Biochemist: The target is an addiction module antitoxin from Bacillota, with this sequence: MFEIIATEQFEKDIKFYKRKKKFTNIDDDIDAIIEELEEGNLIGDELKGLELPSNEHSFKVRVANSNTNVGKSNGYRLIYYVVKDDLTIFLLTVYYKKEQEDITVREIVGLIEKYCMD

The starting antibody Fv is: VH: QVQLVQSGAEVKKPGSSVKVSCKASGYTFTSFSISWVRQAPGQGLEYLGIIVPMLNIKNYNEKFKGRVTITADKSTSTAYMELSSLRSEDTAVYYCARLIDIRRKREEETGVWGQGTMVTVSS VL: DVVMTQSPLSLPVTLGQPASISCRSSQSLDNLLLKNELYWFQQRPGQSPRRLIYKASNRYSGVPDRFSGSGSGTDFTLKISRVEAEDVGVYYCMQVLVLPLTFGQGTKLEIK

Predicted structure:
Amino acid sequence: MFEIIATEQFEKDIKFYKRKKKFTNIDDDIDAIIEELEEGNLIGDELKGLELPSNEHSFKVRVANSNTNVGKSNGYRLIYYVVKDDLTIFLLTVYYKKEQEDITVREIVGLIEKYCMD
Amino acid sequence: QVQLVQSGAEVKKPGSSVKVSCKASGYTFTSFSISWVRQAPGQGLEYLGIIVPMLNIKNYNEKFKGRVTITADKSTSTAYMELSSLRSEDTAVYYCARLIDIRRKREEETGVWGQGTMVTVSS
Amino acid sequence: DVVMTQSPLSLPVTLGQPASISCRSSQSLDNLLLKNELYWFQQRPGQSPRRLIYKASNRYSGVPDRFSGSGSGTDFTLKISRVEAEDVGVYYCMQVLVLPLTFGQGTKLEIK
């Protein structure tokens, strides 16, 4: 079983989509993803452009948005970072594809450095 | 005083490798990333890659991927860049620099460059 | 990769007169989390680059106030209000929004 840790940035993102964009279903849309991750199923696509230590990985998961009835390809992107030796997954950020086309390597590394090593 | 002091100039043959060191002082080495940039004679600046020493996370410019290896030694506060399979077009001054703050809190402390290391590849 | 384009590439200026350098990026240097991810450096003849401006408009400590930066999105400008002899050199813009970091071609400032 992996320990799932939501970063402060992830919590802010959830609040933003609930309150500003009125995507009140976002917790339900993400629940199945969290359950898979707790079981150690590292779903999604491993992010390119980073060379991480061998026990560490970063992933992007496509998530449907049930508030706007869009499937995974046009829904949310959930970014997470895995430290296998510690059995720990950090939820770094979540964004709606229409709000941000893609996340940059710089943003991912910044989130890891800020929230995962202190 | 924040300083980045690089190893001395090198003359290399085609096909060989070079490893340039960059010793940091005046700050906590693991608190900033180190970028590597080169400048061929009379040319502009070209990014090679970056290391985040605290995390041992790296990114390489795809143009150089497979030939560039960037490492850091926390115990000596030193970053290294190794370029393999040298060609004459690799003749350049190689810089280490503190160019970005990944945390986005201390941008005013960026922009520190090493003195540069001339690498000459002669056939 | 983000392409950075500087204009002009050669800039002869009379001492005491203003100078202006343009830098244009192939994509916006803003996104939802990051704004104005554009930096300026000066490289005097025979020297390493030295810092001037961070985040489009902020002078680093020790940079004379005759240097100013402005712009957003894809269009950025470095201005020197009164050019001095020590300002001779090549000026580069650099974007830091995405990796690889990319630089403009450089603008060579010379005294007429």

Structural biologist: Every structure and outcome here is a prediction, with no measured affinity behind it.

Biochemist: Numbering each chain sequentially, what happens on changing heavy isoleucine 102 to valine?

Structural biologist: Predicted affinity increases, and this becomes the best design so far. In CDR-H3, isoleucine rests against target Val109, while valine meets both Val109 and Glu113. Broader contact with that helix may help, though there are shifts elsewhere too: light Asn31 gains a hydrogen bond to the backbone of target Asp102, and light Leu99 leaves target Val105.

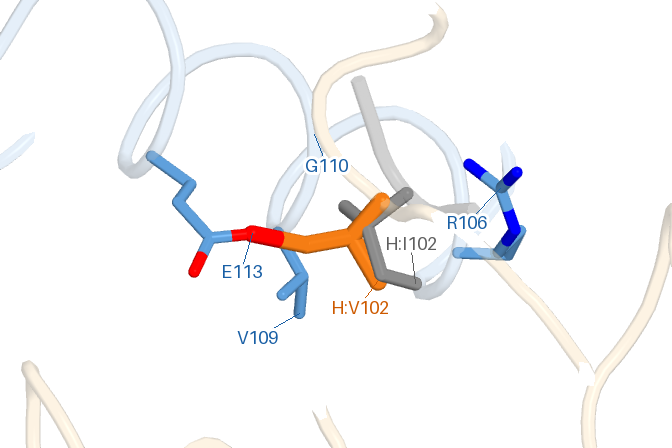
Heavy isoleucine 102 to valine, with the old side chain gray, the new one orange, and target Arg106, Val109, Gly110 and Glu113 blue. Here and below, any dashes link polar atoms that lie close in one sampled model; the text counts only contacts that most of the models share.

Biochemist: What about light leucine 97 to glutamate?

Structural biologist: That is a large predicted loss, so leucine stays. This CDR-L3 residue lies against target Thr104 and makes a backbone hydrogen bond with it. With glutamate, the antibody cannot be placed reliably on the target. A charge may be poorly tolerated where leucine packs, but there are no dependable new contacts to confirm that.

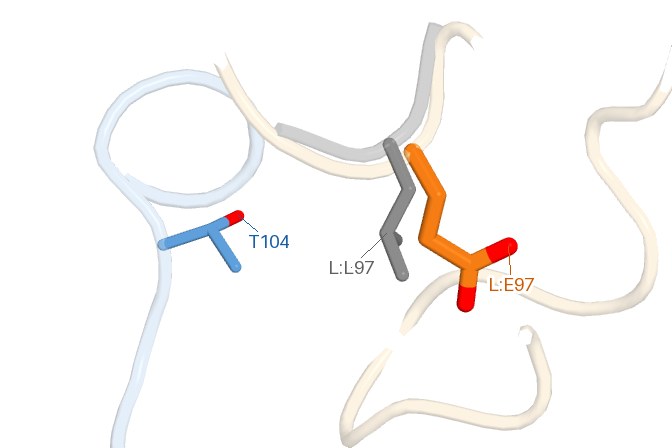
Light leucine 97 to glutamate, beside target Thr104.

Biochemist: And light asparagine 31 to tyrosine?

Structural biologist: It scores far below the best design so far and is dropped. Asparagine, in CDR-L1, hydrogen-bonds to target Glu107 and the backbone of Asp102, and also packs against Glu107. The tyrosine design yields no trustworthy arrangement of the complex, so I can only infer that the ring is too bulky here.

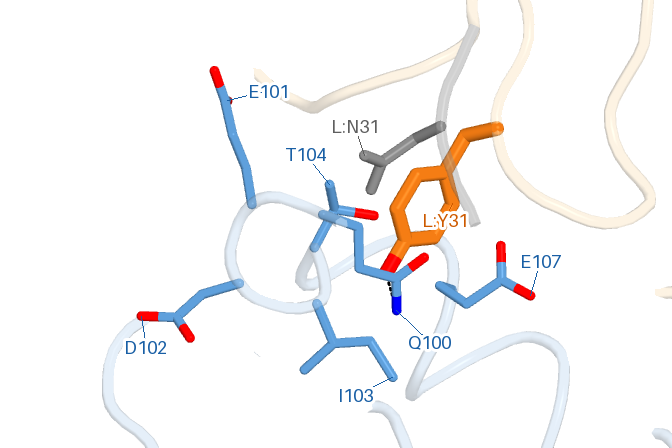
Light asparagine 31 to tyrosine, with target Gln100 through Thr104 and Glu107.

Biochemist: How does heavy valine 102 to glycine fare?

Structural biologist: Predicted affinity decreases, and valine is kept. Valine sits against target Val109 and Glu113, whereas glycine only grazes Gly110 and Glu113. Light Asn31 and Leu32 also lose contacts, although heavy Val52 and light Leu99 gain some. Removing the side chain probably leaves this part of the helix poorly covered.

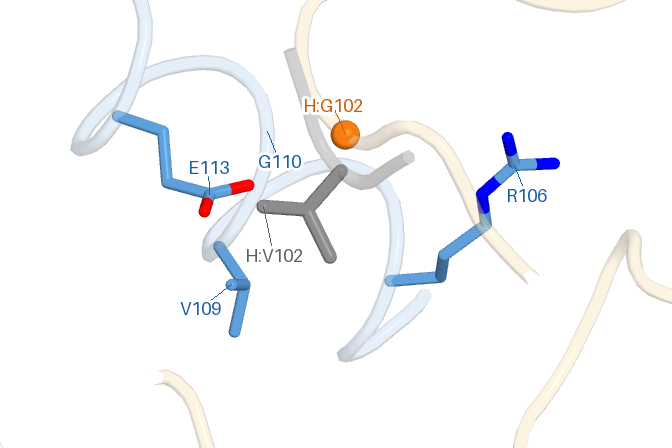
Heavy valine 102 to glycine, near target Arg106, Val109, Gly110 and Glu113.

Biochemist: What does light leucine 97 to valine do?

Structural biologist: Predicted affinity is about unchanged, so leucine remains. Valine keeps the backbone hydrogen bond with target Thr104 but gives up the packing there. Meanwhile, target Arg106 gains contact with light Leu99 and loses its salt bridge to light Glu37. The backbone bond may matter more than leucine's extra reach.

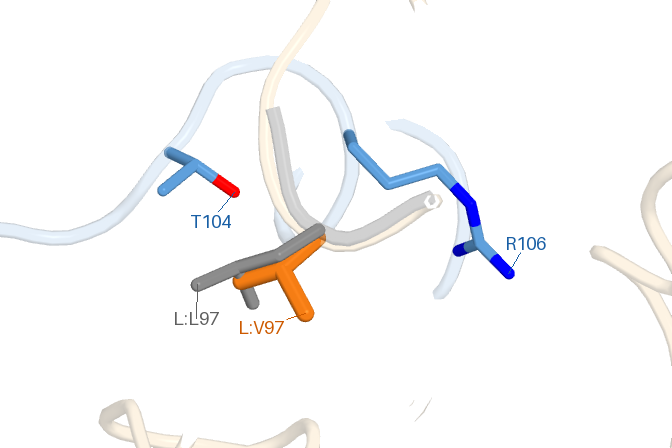
Light leucine 97 to valine, with target Thr104 and Arg106.

Biochemist: How about light lysine 35 to aspartate?

Structural biologist: The mutation is expected to reduce affinity sharply and is not kept. This CDR-L1 lysine has no consistent contact with the target, and the aspartate design has no reliable placement, so contacts don't explain the loss. Reversing the charge might disturb the loop or repel an acidic target surface.

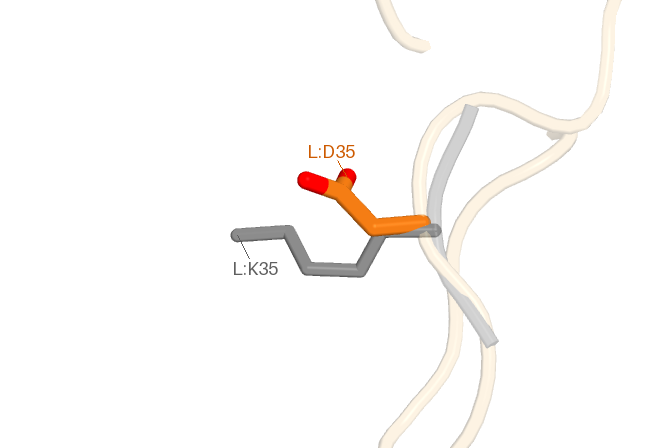
Light lysine 35 to aspartate, with no target residue near enough to be drawn.

Biochemist: What comes of light asparagine 31 to glycine?

Structural biologist: A predicted gain, and glycine is carried forward. The hydrogen bonds to target Asp102 and Glu107 disappear, leaving only a faint touch on Glu107, while light Leu99 picks up contact with target Arg106. Hydrogen bonds must repay the cost of displacing water, and perhaps these contribute less than the room or flexibility that glycine gives the loop.

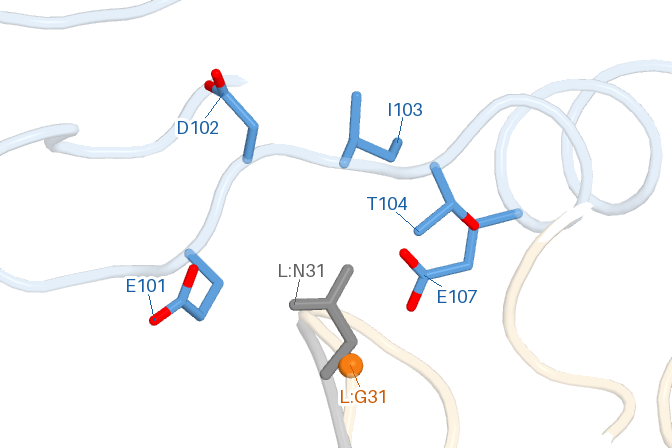
Light asparagine 31 to glycine, near target Glu101 through Thr104 and Glu107.

Biochemist: And light leucine 97 to tyrosine?

Structural biologist: It is computed to be strongly unfavorable, so leucine stays. Tyrosine still lies against target Thr104, but the backbone hydrogen bond is gone. Light Val98 now meets Thr104 as well, and light Leu99 loses target Arg106. The larger ring seems to push CDR-L3 out of position.

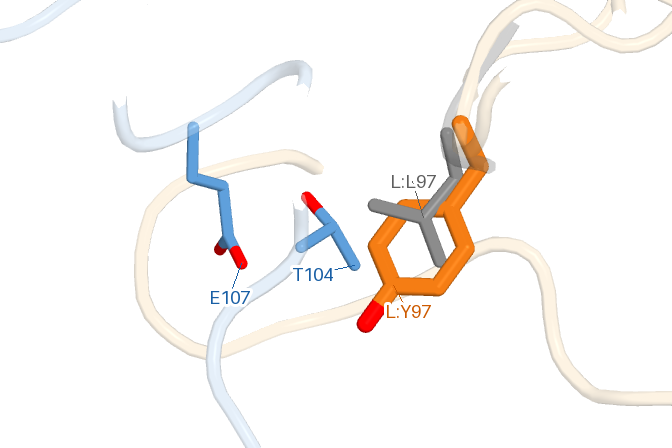
Light leucine 97 to tyrosine, beside target Thr104 and Glu107.

Biochemist: What is the effect of light valine 98 to aspartate?

Structural biologist: It is expected to enhance affinity, giving a new best design so far. Valine, in CDR-L3, only brushes target Thr104. Aspartate packs against that threonine and hydrogen-bonds to the backbone of target Val105. That residue begins a helix, where free backbone amides typically welcome a carboxylate, which may explain the gain.

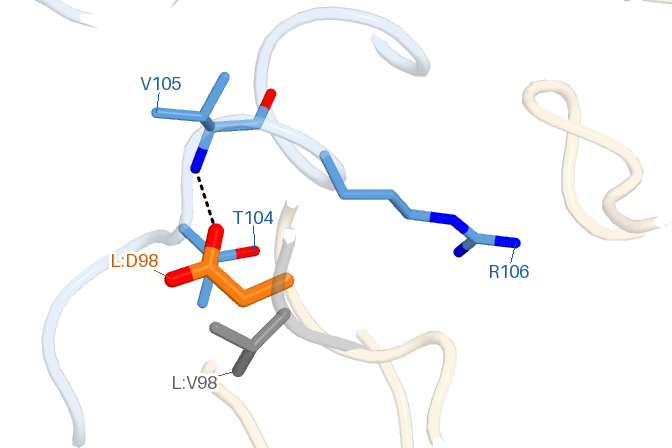
Light valine 98 to aspartate, with target Thr104, Val105 and Arg106.

Biochemist: How does heavy arginine 104 to glycine compare?

Structural biologist: It scores above the best design so far and takes its place. The CDR-H3 arginine holds a positive charge near target Lys114, whereas glycine just skims target Arg106. Heavy Val52 gains packing with target Glu113, and heavy Ile57 with target Leu50 and Val109. Relief of charge repulsion is a plausible cause, perhaps helped by closer seating of CDR-H2.

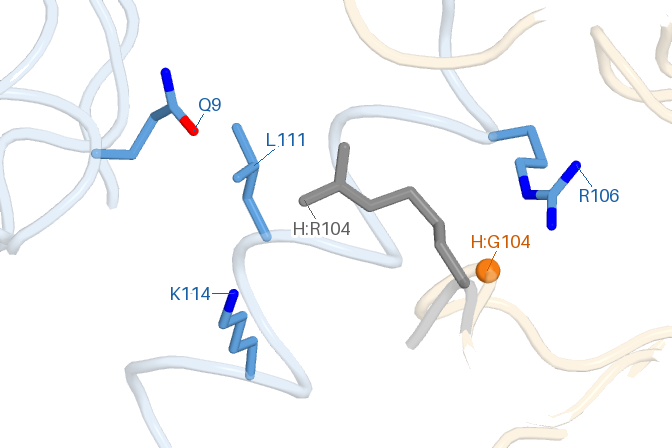
Heavy arginine 104 to glycine, with target Gln9, Arg106, Leu111 and Lys114.

Biochemist: What about light glycine 31 to tyrosine?

Structural biologist: Predicted affinity decreases steeply, and glycine is retained. Glycine hardly reaches target Glu101 and Glu107, while tyrosine presses against Glu101 and Thr104. However, light Leu34 loses its backbone hydrogen bond with target Glu107, and heavy Val52 and Ile57 lose target Glu113 and Leu50, respectively. As with the earlier tyrosine here, bulk probably disrupts the surrounding fit.

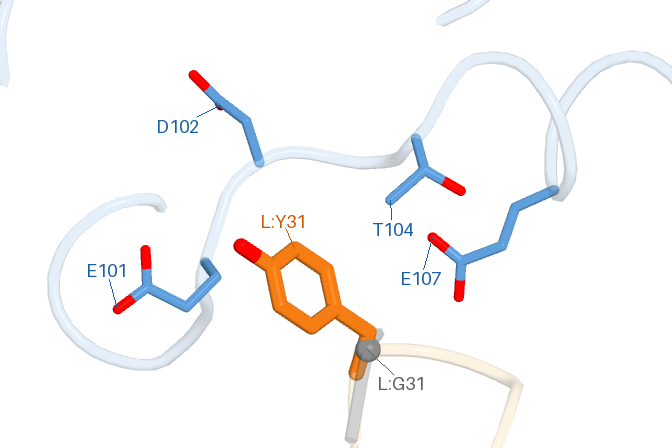
Light glycine 31 to tyrosine, near target Glu101, Asp102, Thr104 and Glu107.

Biochemist: And heavy isoleucine 57 to alanine?

Structural biologist: It scores about level with the best design so far, which keeps isoleucine. That CDR-H2 side chain nestles among target Leu50, Leu52, Val109 and Ile112, while alanine makes only glancing contact with Leu50 through Leu52. The salt bridge from heavy Lys58 to target Glu51 is among the other losses. The contacts don't explain why this costs so little.

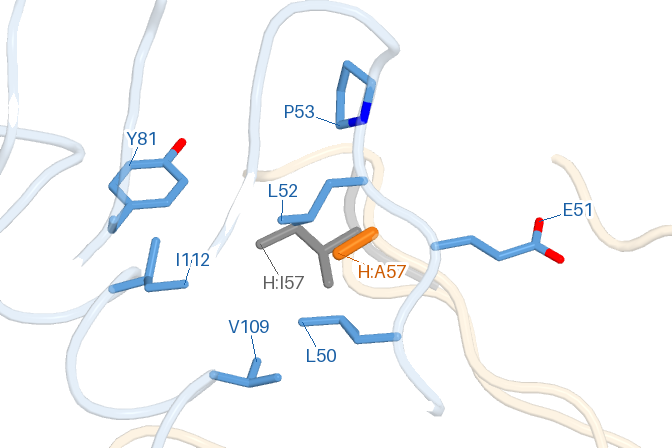
Heavy isoleucine 57 to alanine, with target Leu50 through Pro53, Tyr81, Val109 and Ile112.

Biochemist: What happens with heavy methionine 54 to arginine?

Structural biologist: It is computed to be roughly neutral, so methionine stays. This CDR-H2 position trades packing against target Met117 for a salt bridge with Glu113. Heavy Asp101 no longer sits near that glutamate's like charge, but heavy Val52 and Ile57 lose some packing. The electrostatic benefit and the lost packing may cancel.

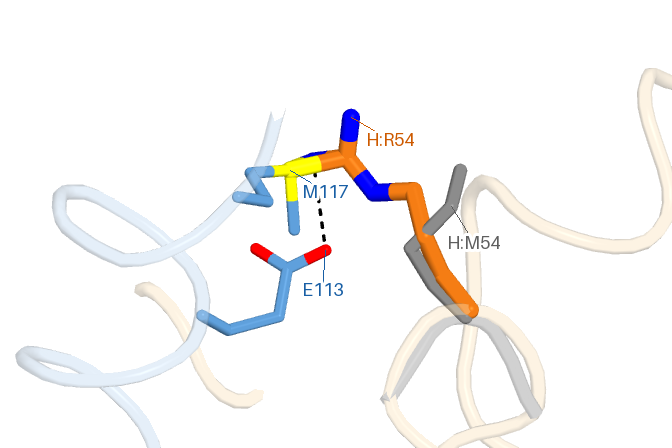
Heavy methionine 54 to arginine, beside target Glu113 and Met117.

Biochemist: How about heavy valine 102 to phenylalanine?

Structural biologist: There is no clear predicted gain or loss, and valine remains. In the best design so far, valine contacts target Val109, Gly110 and Glu113 and makes a backbone hydrogen bond with Arg106. Phenylalanine lacks that bond and lies against Arg106 and Val109. The site appears to accept a large ring, with different packing making up for what is lost.

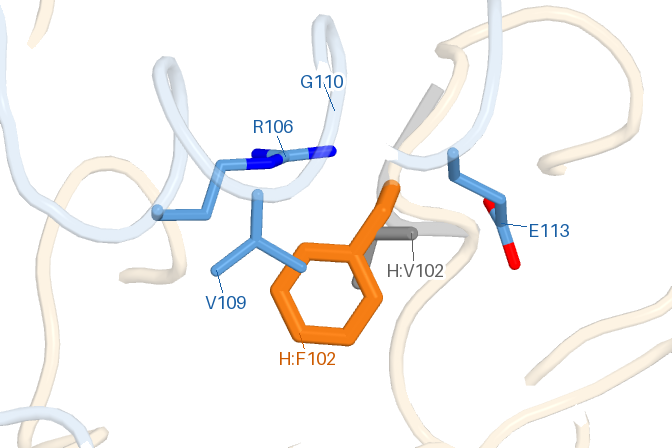
Heavy valine 102 to phenylalanine, near target Arg106, Val109, Gly110 and Glu113.

Biochemist: And light leucine 99 to aspartate?

Structural biologist: That brings a large predicted loss, so leucine is kept. Leucine, in CDR-L3, leans on target Arg106, while aspartate scarcely reaches Val105 or Arg106 and forms no salt bridge. Heavy Val102 loses its backbone bond with Arg106, heavy Arg103 its salt bridge with target Glu113, and heavy Ile57 its contact with target Leu50. Nonpolar packing here probably helps seat both chains.

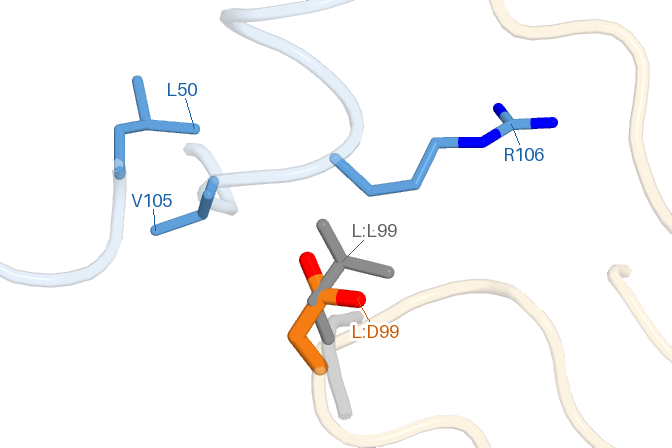
Light leucine 99 to aspartate, with target Leu50, Val105 and Arg106.

Biochemist: Which design is best overall?

Structural biologist: The one combining heavy isoleucine 102 to valine, heavy arginine 104 to glycine, light asparagine 31 to glycine and light valine 98 to aspartate. It scores far above the start in predicted affinity, and its interface is modelled with confidence. Its sequence is: VH: QVQLVQSGAEVKKPGSSVKVSCKASGYTFTSFSISWVRQAPGQGLEYLGIIVPMLNIKNYNEKFKGRVTITADKSTSTAYMELSSLRSEDTAVYYCARLIDVRGKREEETGVWGQGTMVTVSS VL: DVVMTQSPLSLPVTLGQPASISCRSSQSLDGLLLKNELYWFQQRPGQSPRRLIYKASNRYSGVPDRFSGSGSGTDFTLKISRVEAEDVGVYYCMQVLDLPLTFGQGTKLEIK

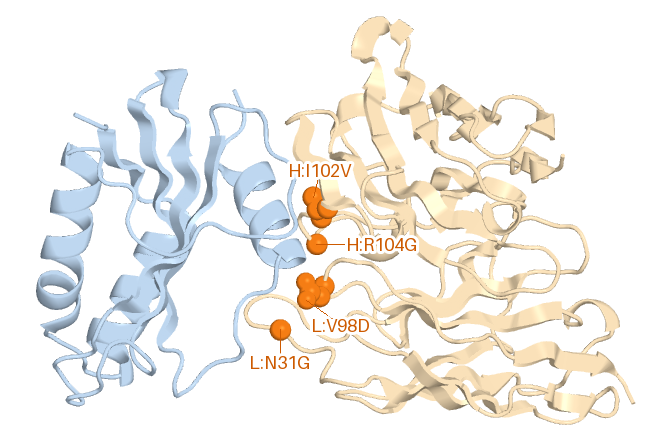
The whole final complex, with the target pale blue, the binder pale orange and the side chains that differ from the start as orange spheres.

Biochemist: So what does this target want from a binder?

Structural biologist: The predictions favor a grip by both chains along the target's helix from Val105 to Lys114. Light Leu32, Leu33 and Leu34 make backbone hydrogen bonds with target Glu107, and light Glu37 pairs with target Arg106. Heavy Arg103 pairs with target Glu113, heavy Leu55 covers target Ile112 and Met117, and heavy Lys58 and Asn59 hold the target loop at Glu51 and Gly49. Those roles rest on modelled contacts alone.

Among the mutated light positions, the predictions favor leucine or valine at 97, aspartate at 98 to meet the start of the helix, leucine at 99, glycine at 31 and lysine at 35. On the heavy chain, they favor valine or phenylalanine at 102 over isoleucine or glycine, and glycine over arginine at 104, near target Lys114. Heavy 54 and 57 are more forgiving, accepting arginine and alanine, respectively.

They argue most strongly against tyrosine at light 31 or 97, and against acidic side chains at light 35, 97 or 99. A carboxylate is favored at light 98, where it finds a backbone partner, yet is strongly disfavored on either side.